Substitutions in a minibinder against a Bifidobacterium phosphotyrosine phosphatase domain protein

The target was a phosphotyrosine protein phosphatase I domain-containing protein from Bifidobacterium, with this sequence: MKVVFVCTGNVCRSPMGELLLPHYMPDLEADSAGTRGLDAHEIAPNSAKLLAAHGIDAKQFRSKRITPQLANSSGLILCFEHEQRKEIAVIAPTAACRTFLINDFANMCAYCKEQGYMDGDTREERLESVIDNASMIRPMIPDTANIEDPMGKDYAVYERSYQEICKALQTIADTTTR

The starting design was a 76-residue minibinder: SEEARRFRRALEELFRRYGAVPAGRRLILRVARNFKRHPERYEGKTEEVLEAMRQYLRRTARKARRAAGLPDDDDD

The two are predicted to dock like this:
Amino acid sequence: MKVVFVCTGNVCRSPMGELLLPHYMPDLEADSAGTRGLDAHEIAPNSAKLLAAHGIDAKQFRSKRITPQLANSSGLILCFEHEQRKEIAVIAPTAACRTFLINDFANMCAYCKEQGYMDGDTREERLESVIDNASMIRPMIPDTANIEDPMGKDYAVYERSYQEICKALQTIADTTTR
Amino acid sequence: SEEARRFRRALEELFRRYGAVPAGRRLILRVARNFKRHPERYEGKTEEVLEAMRQYLRRTARKARRAAGLPDDDDD
Repeated sequence: MKVVFVCTGNVCRSPMGELLLPHYMPDLEADSAGTRGLDAHEIAPNSAKLLAAHGIDAKQFRSKRITPQLANSSGLILCFEHEQRKEIAVIAPTAACRTFLINDFANMCAYCKEQGYMDGDTREERLESVIDNASMIRPMIPDTANIEDPMGKDYAVYERSYQEICKALQTIADTTTR
Repeated sequence: SEEARRFRRALEELFRRYGAVPAGRRLILRVARNFKRHPERYEGKTEEVLEAMRQYLRRTARKARRAAGLPDDDDD
């Protein structure tokens, strides 16, 4: 399964999701893109610093825009703001059913695990069962707030966004483990 | 609203069909309770919710039949 992280510029938040994913769920393929911004830009220096402090090299990362082709080929799309989810639904309507805020999806995984709505023998199968049950689960779980865009802000904002992403990835990994 | 009335009727029908299976009964009652508490969360989504529920309920009914040693139902 390919998991695509989508933020606005693909330089601050979604690169952290992409580059962190292998350390939480190495059996999944990671990618990232932005709803806006320019192609081929380097990761934000503060995001690279946070990743490097945890042994992750971001030197080869280059930004890109989300396309219908990338969205439609993805098994799961994780974004950081409600507006990003809405933009993906316009660009790639068939991907809307597998597009979620990362914290909403983490809460859905936890809810499905707790309530017995999670099926499958592999992580991919369990993630697919959460996606398949999403329409009936989503109204049972309160919406989460956006993960703040750290662009143009202090390192502390980058650090909070990084920690929120790590926590969400840990929850998804723990709840979808055998 | 008309959507709300249709949704309640559909939940009642699901309960009649799947309510004998404990997992099915729990889901249907939980959805009914959540709809009463938070009807705004279902606006414009009730058909998607019902379709996801039908798929889940069909799977759980098949599992319950197999666990009881019964053959699969062709009409699930």

The site on the target included a hydrophobic patch of Y117, M136, P139 and M140, with polar residues such as Q115, D119, D132, N133 and S135 around it. The binder faced it with helix 2, helix 3 and the loop between them. Every structure and outcome described here was computed, and none was measured. Each design was made from the running best, initially the starting design, and compared with it.

Design 1. V31P replaced a valine in binder helix 2 that packed against target M140. The predicted effect was strongly negative, and no reliable binding pose emerged. Proline lacks the backbone NH that a helix uses for hydrogen bonding, so it probably distorted this part of the binding face.

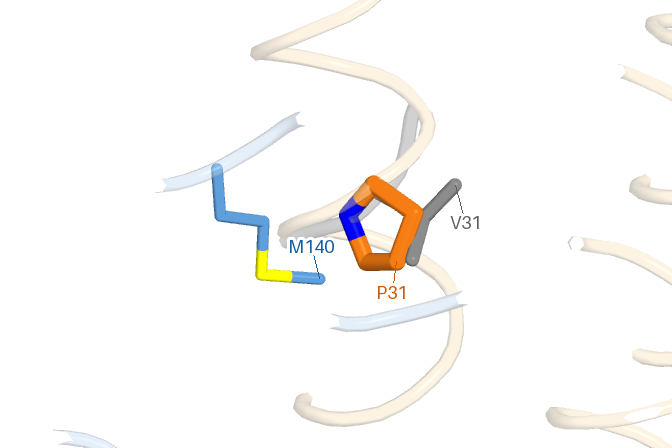
V31P is laid onto the earlier pose beside target M140, with the old side chain gray, the new one orange and target residues blue. Dashes in these pictures mark polar contacts in a single prediction; the discussion ignores those that don't recur across predictions.

Design 2. K63Q changed a helix 3 lysine that formed a salt bridge with target D119. This design came out far behind in the prediction. Q63 made no lasting contact with the target, which suggested that the long, positively charged side chain had provided an anchor that a neutral amide could not.

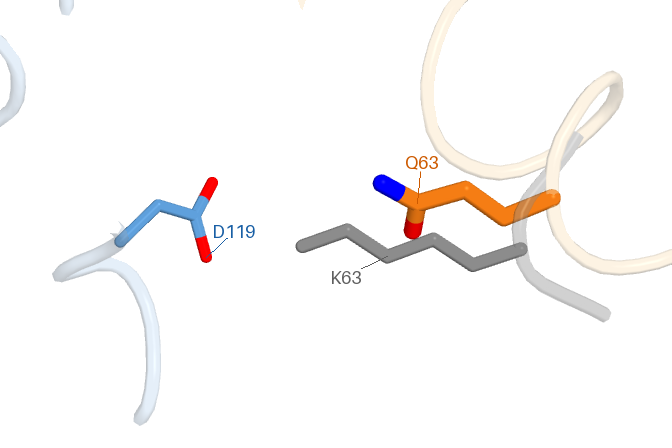
K63Q is shown with target D119.

Design 3. V49S, M53F and Y56Q altered three helix 3 residues that packed on target M136, with Y56 also touching target Y117. Together they were predicted to be highly deleterious, and the binder could not be placed with confidence. Two polar replacements and a rigid ring may have spoiled the fit around the methionine, though their separate effects were unknown.

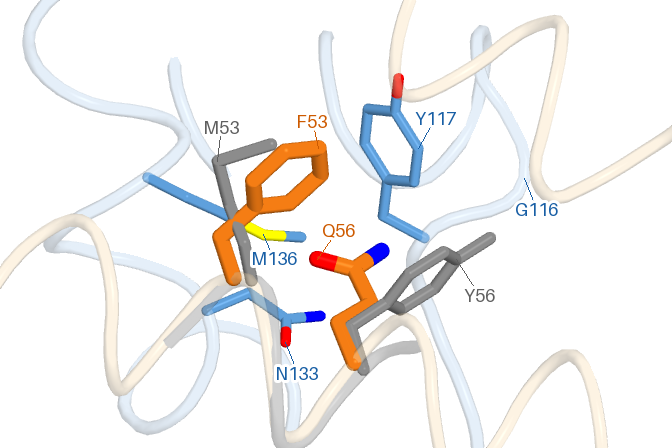
Y56Q and M53F are laid onto the earlier pose near target Y117 and M136.

Design 4. N34M, R41V and E48N came together. Binder N34 and R41 both hydrogen-bonded to the backbone of target P139; N34 also packed on M140, and R41 on P139. Binder E48 only grazed target S135. The design fell far behind in the prediction, with no dependable pose. Neither methionine nor valine can donate a side-chain hydrogen bond, so losing the hold on the target backbone was a plausible cause.

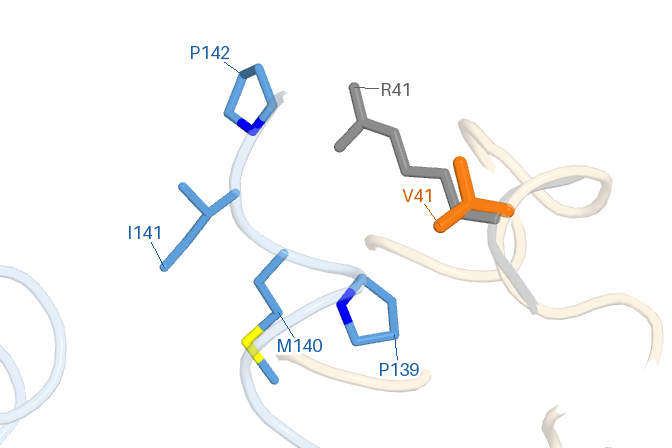
R41V is laid onto the earlier pose near target P139, M140 and I141.

Design 5. L27K, V49S and Y56F changed three binder residues that rested on target M136, with L27 and Y56 also touching target Y117. The predicted effect was large and negative, and the pose was uncertain. A charge and a hydroxyl against a hydrophobic patch seemed likelier culprits than the conservative Y56F, but none was tested alone.

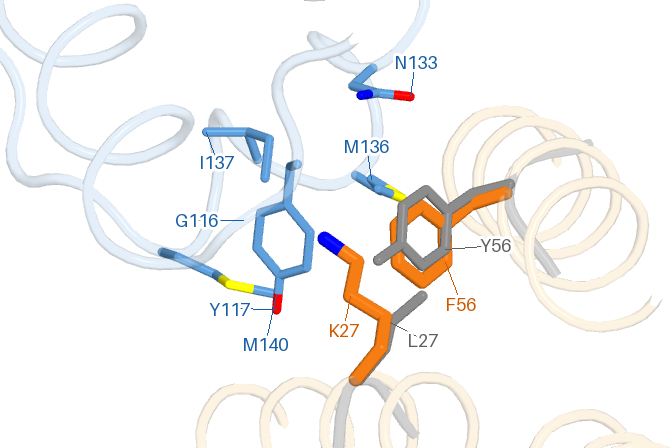
Y56F and L27K are laid onto the earlier pose near target Y117 and M136.

Design 6. V31K and V49A replaced the valines on target M140 and M136, respectively. R59P replaced an arginine that made a salt bridge with target D119 and a hydrogen bond to N133. The combination was predicted to be severely deleterious and gave no trustworthy pose. A charge on the patch, reduced packing and a proline within helix 3 could each have contributed.

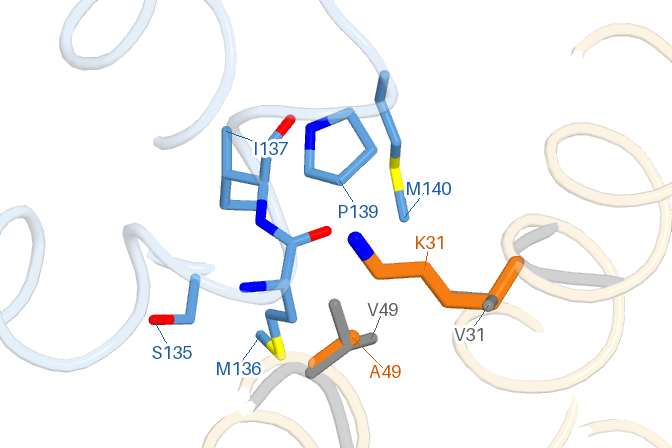
V49A and V31K are laid onto the earlier pose near target M136, P139 and M140.

Design 7. N34H changed the helix 2 asparagine that hydrogen-bonded to the backbone of target P139 and packed on M140. It came out ahead in the prediction and became the running best. H34 gave up the hydrogen bond but packed on both P139 and M140. Elsewhere, binder R41 gained hydrogen bonds to the backbone of target R138 and I141, binder V49 reached P139, and binder R59 lost its salt bridge with D119. The flat ring may have seated the binder better around the proline.

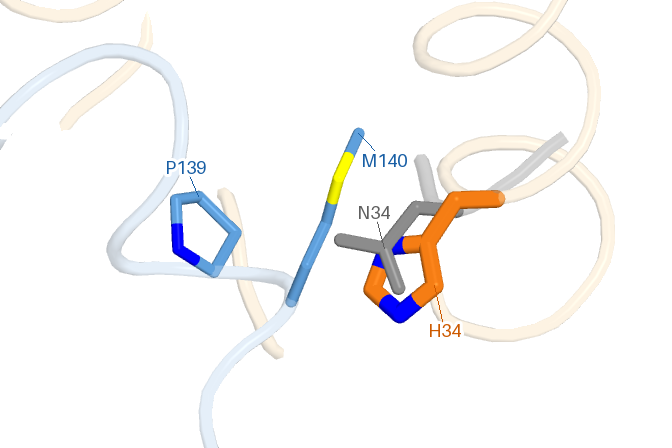
N34H is shown with target P139 and M140.

Design 8. H34S, R41Y and R59Y were combined. Binder H34 packed on target P139 and M140, and R59 hydrogen-bonded to target N133. Binder R41 bonded to the backbone of target R138, P139 and I141, packed on P139, and formed a salt bridge with D143, while lying near the like charge of R138. The predicted effect was sharply negative, leaving no credible pose. Tyrosine could hardly reproduce arginine's hydrogen-bond network, and serine offered little packing surface, although the blame could not be divided.

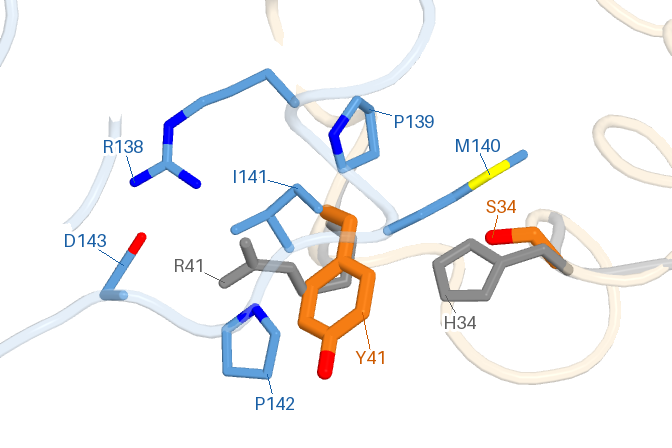
R41Y and H34S are laid onto the earlier pose near target R138, P139, M140, I141 and D143.

Design 9. E48Y replaced the helix 3 glutamate that brushed target S135. It was predicted to be neutral, and the running best was kept. Y48 made equally little contact with S135, so this position apparently lay too near the edge for its chemistry to matter much.

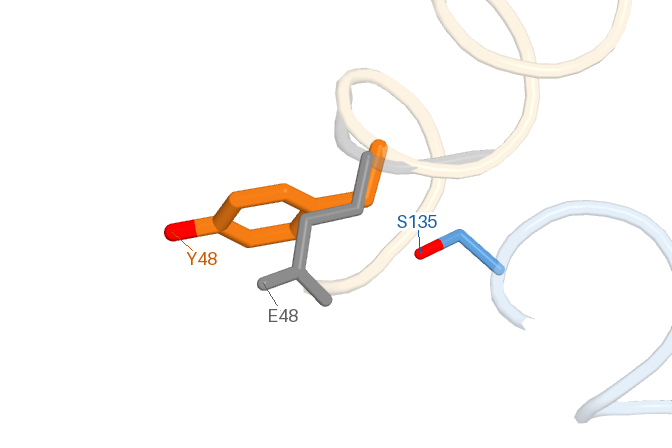
E48Y is shown with target S135.

Design 10. K36R, E48A and E51A changed binder positions with no stable target contact, apart from the light touch of E48 on S135. The design came out level in the prediction and was not carried forward. The new side chains were just as uninvolved, which probably explained the result. Binder R59 exchanged its hydrogen bond to target N133 for a salt bridge with D119.

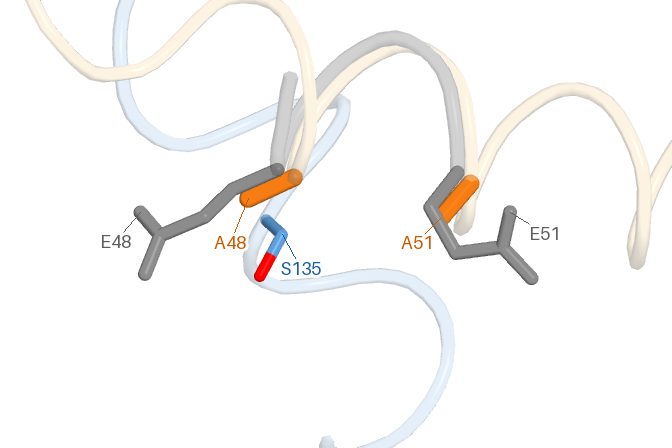
E48A and E51A are shown with target S135.

Design 11. R41K, Y56V and R59H altered the loop arginine that held the target backbone around P139, the tyrosine on target Y117 and M136, and the arginine bonded to target N133. In the prediction this design came out far behind, without a convincing pose. Lysine kept the charge but lacked arginine's broad array of hydrogen-bond donors, while valine covered much less surface than tyrosine. Either loss, or the change at 59, might have been responsible.

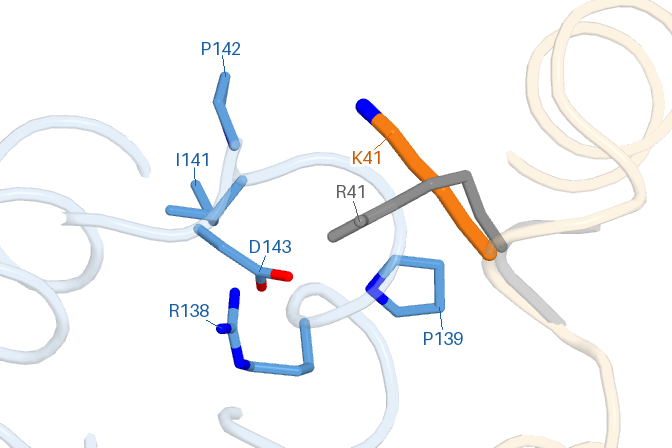
R41K is laid onto the earlier pose near target R138, P139, I141 and D143.

Design 12. R16E, E48A and A52S came together. Binder R16, in helix 1, had no regular target contact, E48 grazed target S135, and A52, in helix 3, packed on target S135 and M136. The set was predicted to be beneficial, and all three substitutions entered the running best. S52 kept the packing and added hydrogen bonds to the backbone of target D132 and M136, while E16 and A48 contributed almost no contact. A small hydroxyl in a tight space was the likeliest explanation, but no design isolated it.

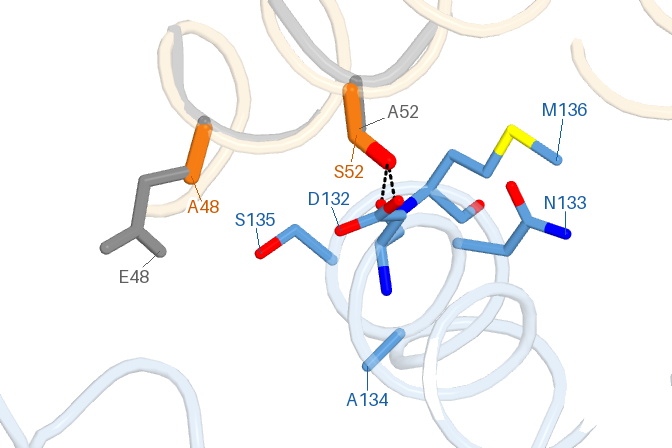
A52S and E48A are shown with target D132, S135 and M136.

Design 13. H34N reversed the earlier substitution beside target P139 and M140, T46R changed a binder residue with no steady target contact, and Y56W replaced the tyrosine on target Y117 and M136. The predicted effect was negligible, so the running best stood. N34 recovered its hydrogen bond to P139, W56 packed on the same partners as tyrosine, and R46 stayed uninvolved. Binder R30 gained a hydrogen bond to target Y117. Binder R41 lost its bond to I141 and its closeness to the charge of R138, and V49 lost contact with M136. Gains and losses may have cancelled, and tryptophan appeared acceptable in this combination.

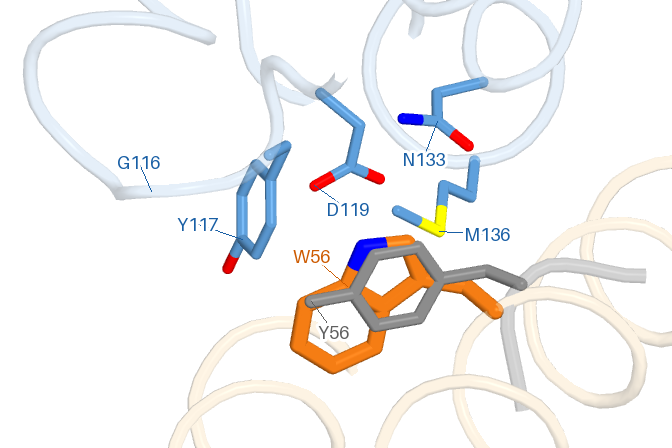
Y56W is shown with target Y117 and M136.

Design 14. R30Y replaced a helix 2 arginine that hydrogen-bonded to target Q115 and packed on M140. The design came out behind in the prediction. Y30 still packed on M140 but lost the hydrogen bond, and binder V31 lost its own M140 contact. A new salt bridge from binder R59 to target D132 evidently did not compensate. Arginine probably suited this spot because its flexible chain could lie on the methionine while its tip reached the glutamine.

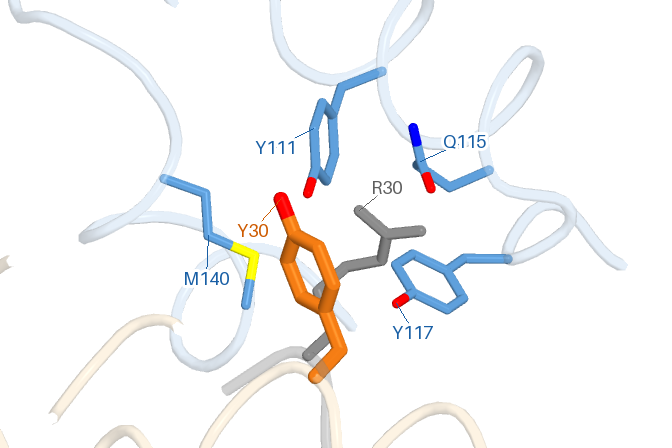
R30Y is shown with target Q115, Y117 and M140.

Design 15. L27E changed the helix 2 leucine that packed on target Y117 and M136. This single substitution was predicted to be strongly deleterious, and no reliable pose remained. Burying a carboxylate against these side chains would be costly, which suggested that the position needed a hydrophobic residue.

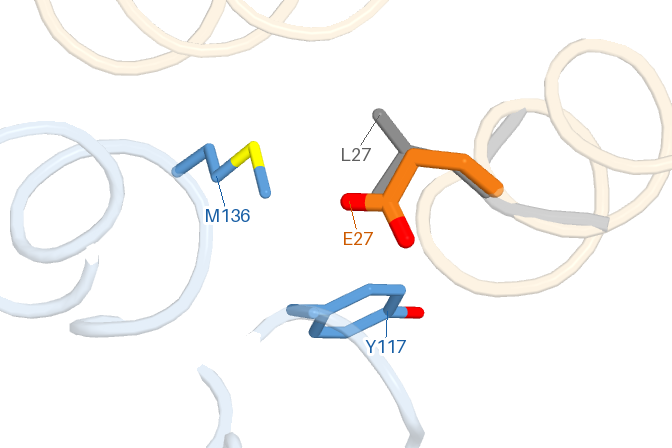
L27E is laid onto the earlier pose beside target Y117 and M136.

Design 16. L27V, R30A and S52K changed the leucine on target Y117 and M136, the arginine on target Q115 and M140, and the serine nestled against target D132, S135 and M136. The predicted effect was heavily negative, with the binder's placement left uncertain. The shorter side chains probably gave up contact, and lysine may have been too large for the serine's space, but these effects were not separated.

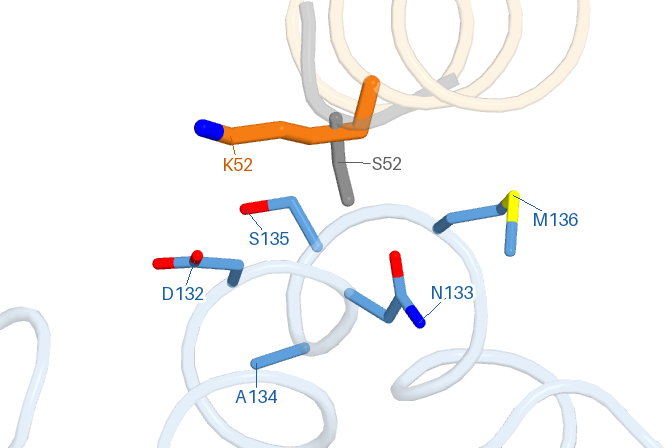
S52K is laid onto the earlier pose near target D132, S135 and M136.

The overall best was design 12, which carried R16E, N34H, E48A and A52S. It came out ahead of the starting design in the prediction, with a confidently modelled interface and this sequence: SEEARRFRRALEELFERYGAVPAGRRLILRVARHFKRHPERYEGKTEAVLESMRQYLRRTARKARRAAGLPDDDDD

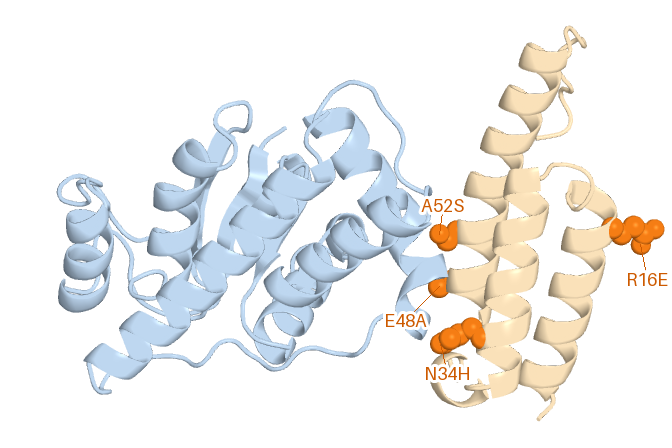
The final complex is shown with the target pale blue, the binder pale orange and the side chains that differ from the start as orange spheres.

The predictions favored a hydrophobic cover over target Y117, M136, P139 and M140, supplied by binder L27, V31, Y42, V49, M53 and a large aromatic residue at 56. Histidine was preferred at binder position 34, although asparagine returned without net cost alongside other substitutions. At position 52, a small serine reaching the target backbone accompanied a predicted gain.

Around that cover, the predictions favored long, basic binder side chains: R30 for target Q115, K63 for target D119, and R41 for the target backbone near P139, though R41 was never changed alone. Binder R59 switched partners readily, and position 48 tolerated varied chemistry. The changes to avoid, as modelled, were proline in the binding helices, charge against the hydrophobic patch, loss of the polar contacts at 30 and 63, and combinations that stripped packing from around target M136.